Interviewer: The target is the YkgJ family cysteine cluster protein from Porcincola intestinalis.

Target sequence: MIAFKIYHRRSGHCVLKESPLRMIPPRKIAFWGKKKEKENSRFRAFLKSHADPDELDQRFKSLHEEIFAAYDCSKCRNCCKEYNASVPDNEIASDAEFLAMPADEFKTRYFSGQNQNGDWISRGLPCCFLNGNECILQDHKPESCKLFPYTNQPDRMGSLMNTMEIAQVCPIAYEIIERLKQEYQWTPYGR

Starting minibinder: NKERIKIYEELKEELLKEMKKVSRNYPPSPNKNSYGGKIFRSFERLYDILEDKIKKEEKKLKR

A model of the two together, with the target as the first chain:
């Protein structure tokens, strides 16, 4: 856990408080994410009614850069444990070559089949590409895995339900949502 | 009336449960062209329809 500095600014004097930023431990995120589900639905409704879309994008991007850069996903892997990977058909040959096996063996060993878009769906949960705490595809993992949890992507307003669902899996998304409540001075009972 | 609002709220909760079941194999991607993104967008549209119905019923109660 990386500690973040917290500032209190209401008195006209900046009181510098050093406290560790406490992110929800990965094993507890499903419980706390679910507990916040109704609150987060109300926060989504608030943002849709009151937030400026461009400002929301900038606040998400800033929080993502702060929190994602400081987070070690190798100590979490909740997304790899919760979701199957989708590998585009045109990446199969290069991924098989990266793993030093024939493409037919790669398909049989790691995938349960293809979806309607022709993408290959990884076999099993946790994701079969997860070995210990690392993805065996390394930098060859799909773009969707590279971009997860998407909180620096454009159109955050149109993606709020995605983000609220991901907040039940990903500590980064959970923390970003909680920080946004503070930035918008929102509480579930007053705003 | 309040009974309709309660029913719509319960339906919203059931939609979220179904969305979670589906997302295990189709993560909630914002990519509109992905299979999971298309499925998730459908759940989101139904959820927003229910929210609009609740707002209309709440306005009737303020008369």
């Amino acid at each position: 856990m990386i500690a973040f500095k917290i500032y209190h600014r209401r008195s006209g004097h900046c009181v510098l408080k050093e406290s560790p930023l406490r992110m929800i431990p990965p094993r507890k995120i499903a419980f706390w994410g679910k507990k916040k589900e109704k609150e987060n639905s109300r926060f989504r409704a608030f943002l849709k009614s009151h937030a400026d879309p461009d400002e929301l994008d900038q606040r998400f991007k800033s929080l993502h850069e702060e929190i994602f850069a400081a987070y070690d996903c190798s100590k979490c892997r909740n997304c790899c444990k919760e979701y199957n990977a989708s590998v585009p058909d045109n990446e199969i040959a290069s991924d098989a070559e990266f793993l030093a096996m024939p493409a037919d063996e790669f398909k049989t060993r790691y995938f349960s089949g293809q979806n309607q878009n022709g993408d290959w769906i990884s076999r099993g949960l946790p994701c079969c590409f997860l070995n210990g705490n690392e993805c065996i595809l390394q930098d060859h993992k799909p773009e969707s895995c590279k971009l997860f949890p998407y909180t620096n992507q454009p159109d955050r307003m149109g993606s709020l339900m995605n983000t609220m669902e991901i907040a039940q899996v990903c500590p980064i998304a959970y923390e970003i949502i909680e920080r946004l409540k503070q930035e918008y001075q929102w509480t579930p009972y007053g705003r | 009336n309040k009974e309709r609002i309660k029913i719509y709220e319960e339906l919203k909760e059931e939609l979220l449960k179904e969305m979670k079941k589906v997302s295990r194999n189709y993560p909630p991607s914002p990519n509109k062209n992905s299979y999971g993104g298309k499925i998730f967008r459908s759940f989101e549209r139904l959820y927003d329809i229910l929210e609009d119905k609740i707002k209309k019923e709440e306005k009737k109660l303020k008369r």

Designer: Every structure and binding outcome here is computed rather than measured.

Interviewer: Suppose R24H+S29Y were present. Would the design become a poorer binder?

Designer: Yes, a poorer one, by prediction. In the binder's first helix, position 24 trades a backbone hydrogen bond with target N84 for bonds to E82. In its loop, Y29 reaches target Y150 and S159, but the pose shifts and binder P30 leaves Y150. The new contacts may not repay that rearrangement.

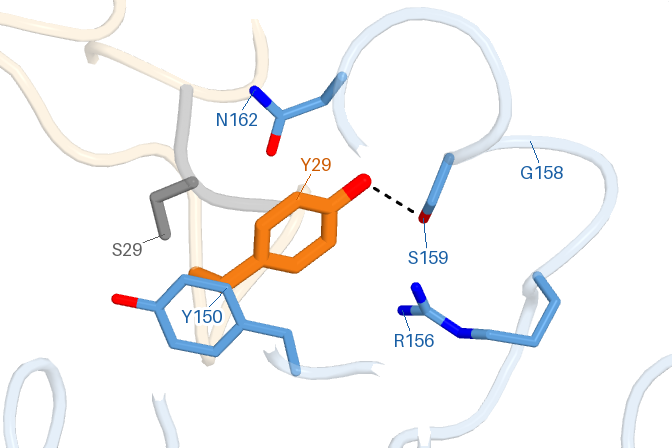
S29Y near target Y150 and S159, with the old side chain gray, the new one orange and target residues blue. These views use one predicted model apiece and draw its polar contacts as dashes; the discussion ignores those that don't recur across predictions.

Interviewer: Would P28G+Y47I bind better or worse than the reference, the best design so far?

Designer: Worse, the prediction says. Loop residue P28 rests against target Y83, N162 and I166, while Y47, in the second helix, hydrogen-bonds to target S41 and touches M161. The mutant cannot be placed reliably, so contacts cannot say which substitution matters.

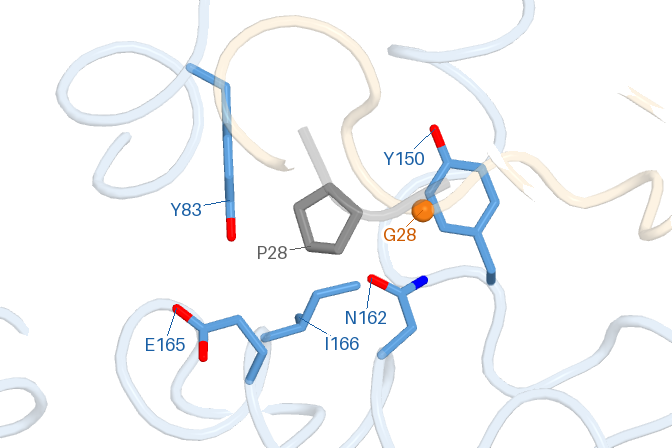
P28G with target Y83, N162 and I166.

Interviewer: What's E13Q+K20Y likely to do to binding?

Designer: Likely diminish it. The first helix gives up two salt bridges, E13 to target K38 and K20 to target E37. Y20 finds a hydrogen bond to target E82, but that probably cannot replace the charge pairing.

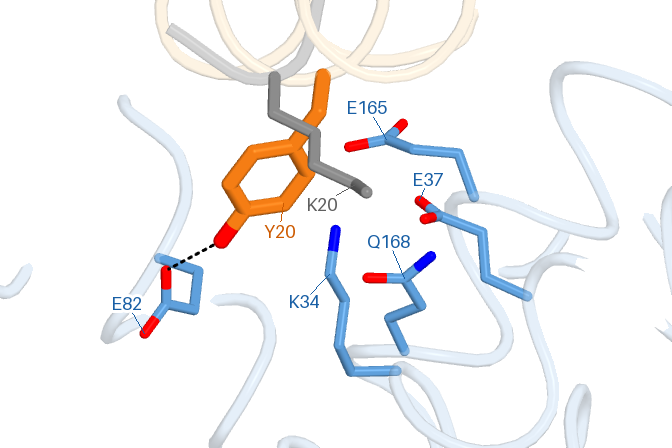
K20Y with target E37, E82 and E165.

Interviewer: If M19Y+E44D were the only difference from the reference, would binding remain the same?

Designer: Yes, it is predicted to stay about level. Y19 keeps methionine's packing against target M161 and E165 and adds a hydrogen bond to N162. In the second helix, D44 retains the salt bridge to target R44 and adds K48. Losses elsewhere may offset this, and the starting design remains the reference.

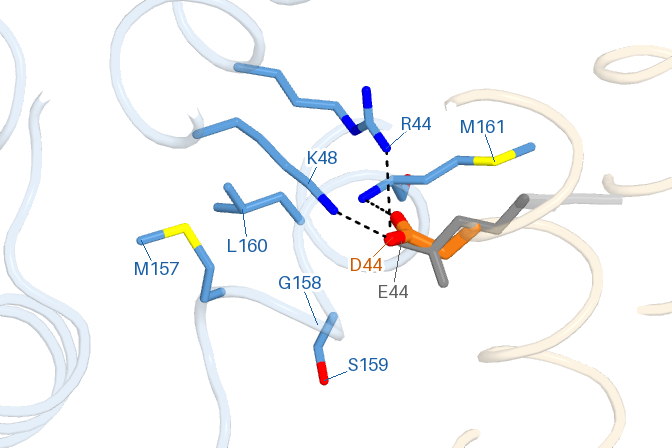
E44D with target R44, K48 and M161.

Interviewer: Does P27F+F40L lose or gain affinity?

Designer: It gains a great deal of predicted affinity. Proline at loop position 27 touches only target Y83, whereas phenylalanine also reaches S144, C145, F148 and Y150. In the second helix, L40 retreats from target N162. Filling an aromatic-lined pocket is the plausible explanation, though neither substitution appears alone. Both enter the new reference.

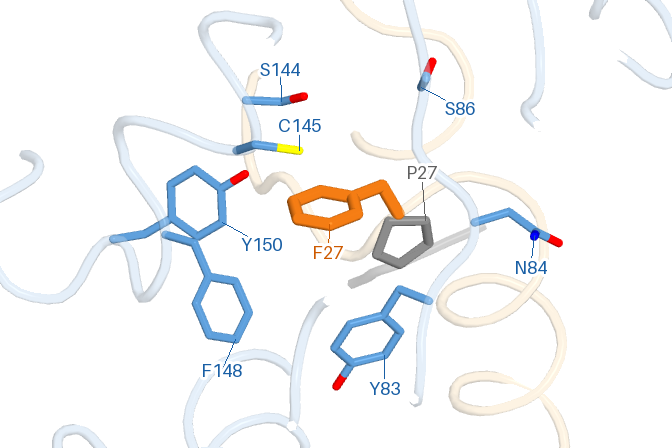
P27F with target Y83, S144, C145, F148 and Y150.

Interviewer: Suppose P28I+E51L were present. Would binding suffer?

Designer: Yes, severely, in the model. P28 lies against target Y83, F148 and I166, with a backbone hydrogen bond to N162, while I28 merely grazes Y150. Position 51, in the second helix, loses its contact with target A45. A branched side chain may fit this loop poorly.

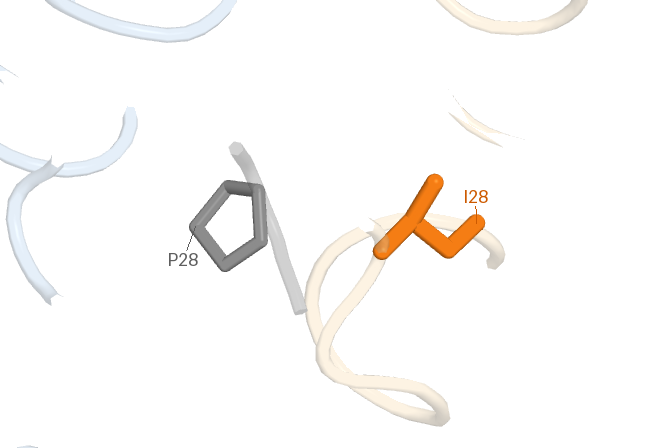
P28I, with the old binder laid onto the new pose and no target residue close enough to draw.

Interviewer: Would M19F+S23H+S34K+Y35P bind better or worse than the reference?

Designer: Better, as computed. In the first helix, F19 covers target M161, N162 and E165 as methionine does. H23 exchanges serine's hydrogen bond to target E165 for bonds to Y83 and N162. Binder K34, like serine, hardly meets the target, and P35, starting the second helix, keeps target Q116 and N117 but loses N115. Histidine's bridging may help, but the credit is shared, and all four carry forward.

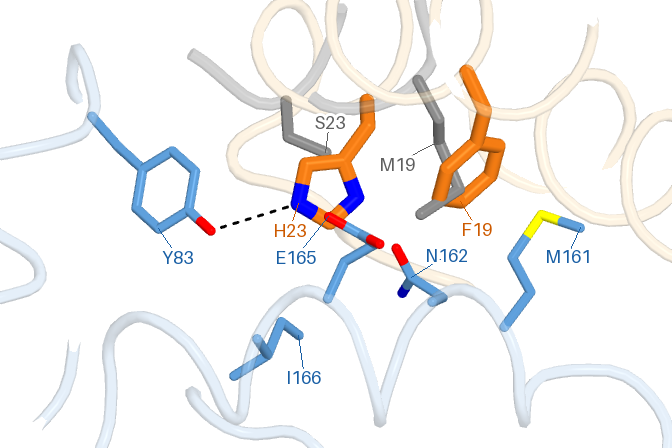
M19F and S23H with target Y83, M161, N162 and E165.

Interviewer: What's K20Q+H23F+F27Y+P28K likely to do?

Designer: Likely weaken binding. Q20 reduces the salt bridge with target E37 to a hydrogen bond, and F23 cannot make histidine's bonds. Y27 leaves the pocket for target Y83 and N84, while K28 takes over contact with S144 and C145. Lysine is presumably a poor stand-in for an aromatic ring there.

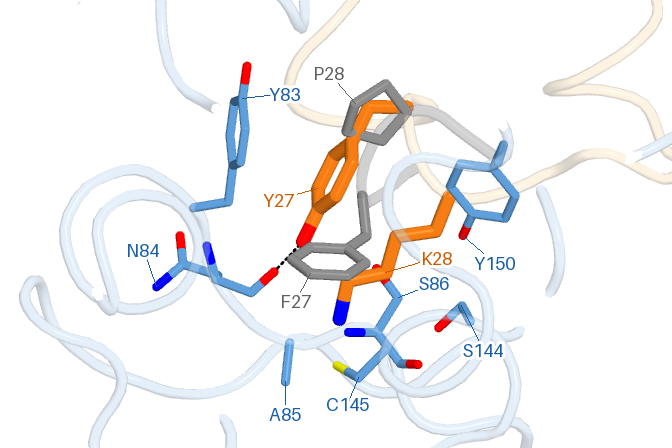
F27Y and P28K with target Y83, N84, S144 and C145.

Interviewer: If H23R+R24K+P30E+Y47I were the only difference, would binding remain the same?

Designer: No, it is expected to decrease sharply. R23 preserves histidine's hydrogen bonds, but K24 loses arginine's hold on target E82 and Y83, and I47 cannot bond to target S41. In the loop, E30 gains a salt bridge to target R156, yet F27 loses its backbone bond to Y150. These losses may add up.

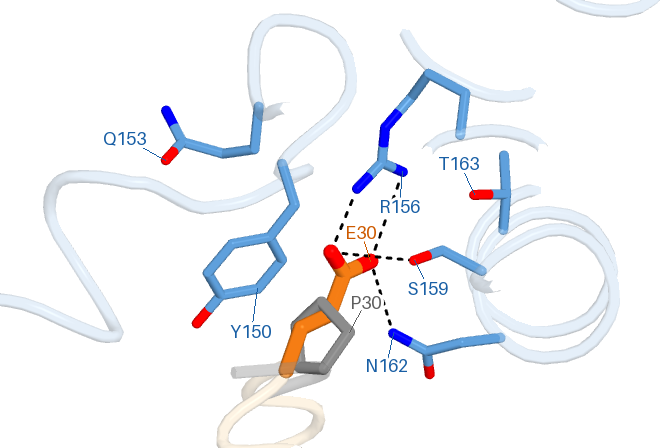
P30E with target Y150, R156, S159 and N162.

Interviewer: Does L16I+P30E lose or gain affinity?

Designer: It loses predicted affinity. In the first helix, I16 gives up leucine's packing against target E165. E30 again pairs with target R156, and again F27 loses its bond to Y150, which binder S29 also leaves. Proline's rigidity may be what positions this loop.

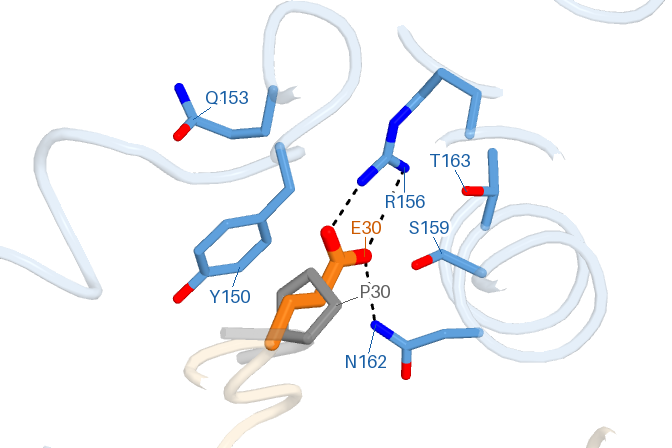
P30E beside target Y150, R156 and N162.

Interviewer: Suppose P30E+E44D were present. Would that make a poorer binder?

Designer: Yes, according to the prediction. The shorter D44 bridges target R44 and K48 but loses glutamate's contacts with S159 and N162. E30 reaches target R156, with F27's backbone bond missing once more. Since E44D was earlier part of a neutral pair, P30E is the stronger suspect.

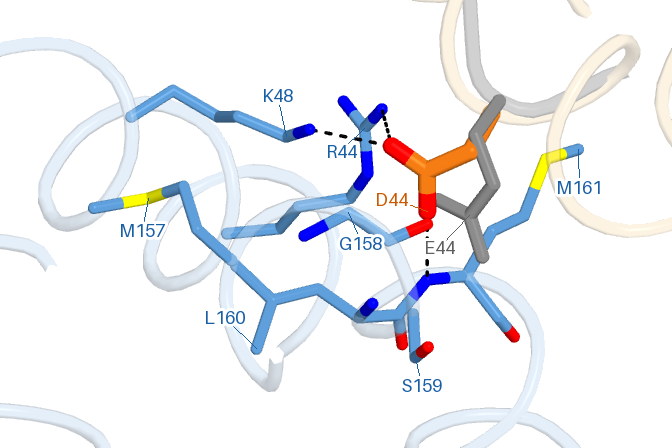
E44D with target R44, K48, S159 and M161.

Interviewer: Would F19L+G36S+R41F+Y47L bind better or worse?

Designer: Far worse than the reference, as modelled. L19 loses phenylalanine's contact with target N162. Along the second helix, S36 still bonds to target N117, but F41 forfeits arginine's hydrogen bond to the D155 backbone, and L47 loses tyrosine's to S41. Replacing these polar links with hydrocarbon probably contributes.

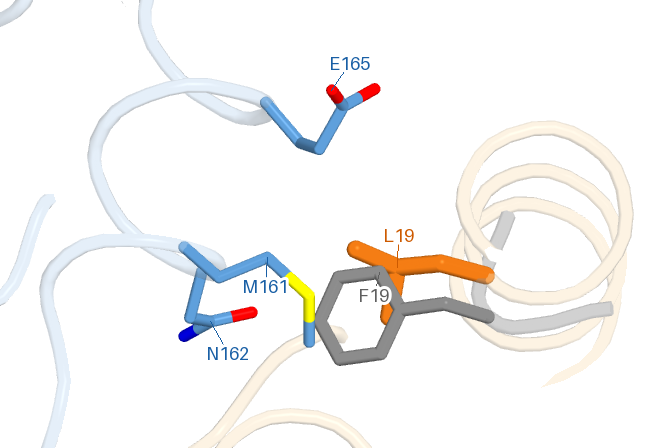
F19L with target M161, N162 and E165.

Interviewer: What's R24W+E44Y likely to do to binding?

Designer: Likely diminish it greatly. W24 touches target Y83 and E165 but abandons the E82 salt bridge. Binder E44 pairs with target R44 and hydrogen-bonds to the backbone of L160, M161 and N162; of these bonds, tyrosine keeps only the last. Binder F19 also loses its packing. Bulky neutral rings seem ill suited to both charged sites.

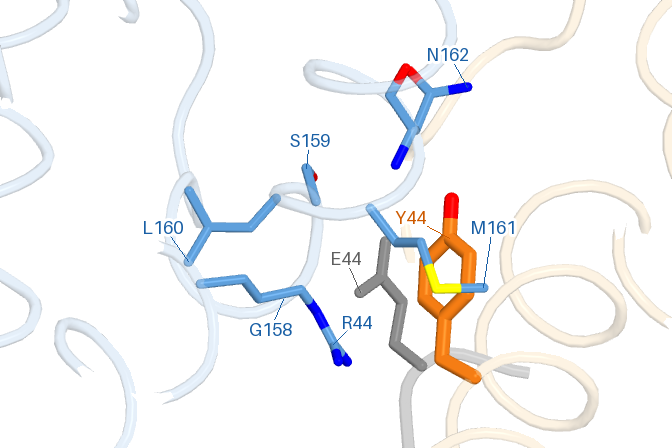
E44Y with target R44, L160, M161 and N162.

Interviewer: If R24K+P28G were the only difference, would binding remain the same?

Designer: Yes, about the same in the model, so the reference stands. Here K24 reproduces arginine's contacts with target E82 and Y83. G28 loses proline's packing but keeps the backbone bond to target N162, suggesting that bond matters more than the ring in this version of the loop.

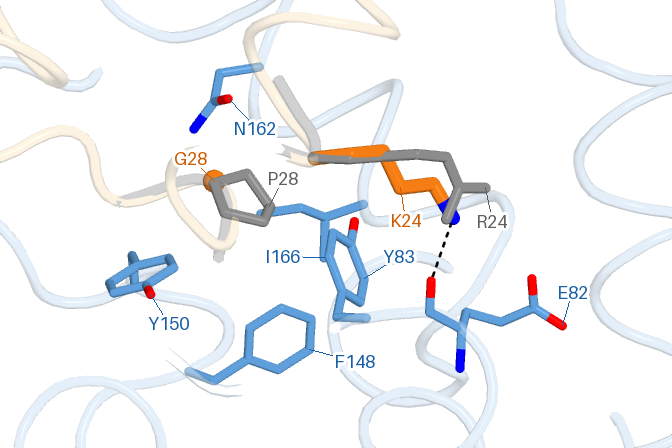
P28G and R24K with target E82, Y83 and N162.

Interviewer: Does R24K+P30E lose or gain affinity?

Designer: It loses affinity, by prediction. K24 still holds target E82, and E30 pairs with R156, but binder F27 and S29 lose their links to target Y150. Because R24K is tolerated alongside P28G, the evidence points toward P30E.

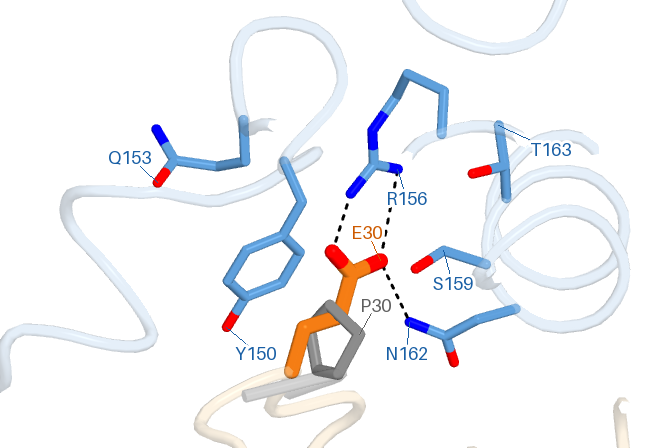
P30E with target Y150, R156 and N162.

Interviewer: Which design is best overall?

Designer: The one combining P27F+F40L with M19F+S23H+S34K+Y35P. It has a confidently modelled interface and is predicted to bind far better than the start.

Final sequence: NKERIKIYEELKEELLKEFKKVHRNYFPSPNKNKPGGKILRSFERLYDILEDKIKKEEKKLKR

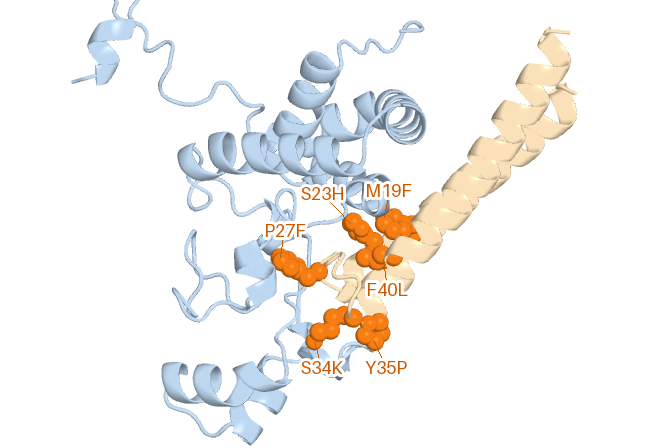
The final complex, with the target pale blue, the binder pale orange and side chains that differ from the start as orange spheres.

Interviewer: What does this target want from a binder?

Designer: The predictions favor phenylalanine at binder position 27, nestled among target C79, Y83, S144, C145 and F148. Its loop does best with proline at 30 and proline or glycine at 28, preserving backbone bonds to target Y150 and N162.

On the first helix, they favor a large, mostly nonpolar side chain at 19 against target M161, histidine at 23 between Y83 and N162, and positive charges at 20 and 24 facing E37 and E82. On the second, they favor an acid at 44 for target R44 and the backbone around M161, arginine at 41 for D155, and tyrosine at 47 for S41. These preferences are inferred from combined substitutions.

They argue against isoleucine or lysine at 28, replacing charged or hydrogen-bonding anchors with greasy side chains, and glutamate at 30, whose extra salt bridge comes each time with a lost backbone bond and weaker predicted binding.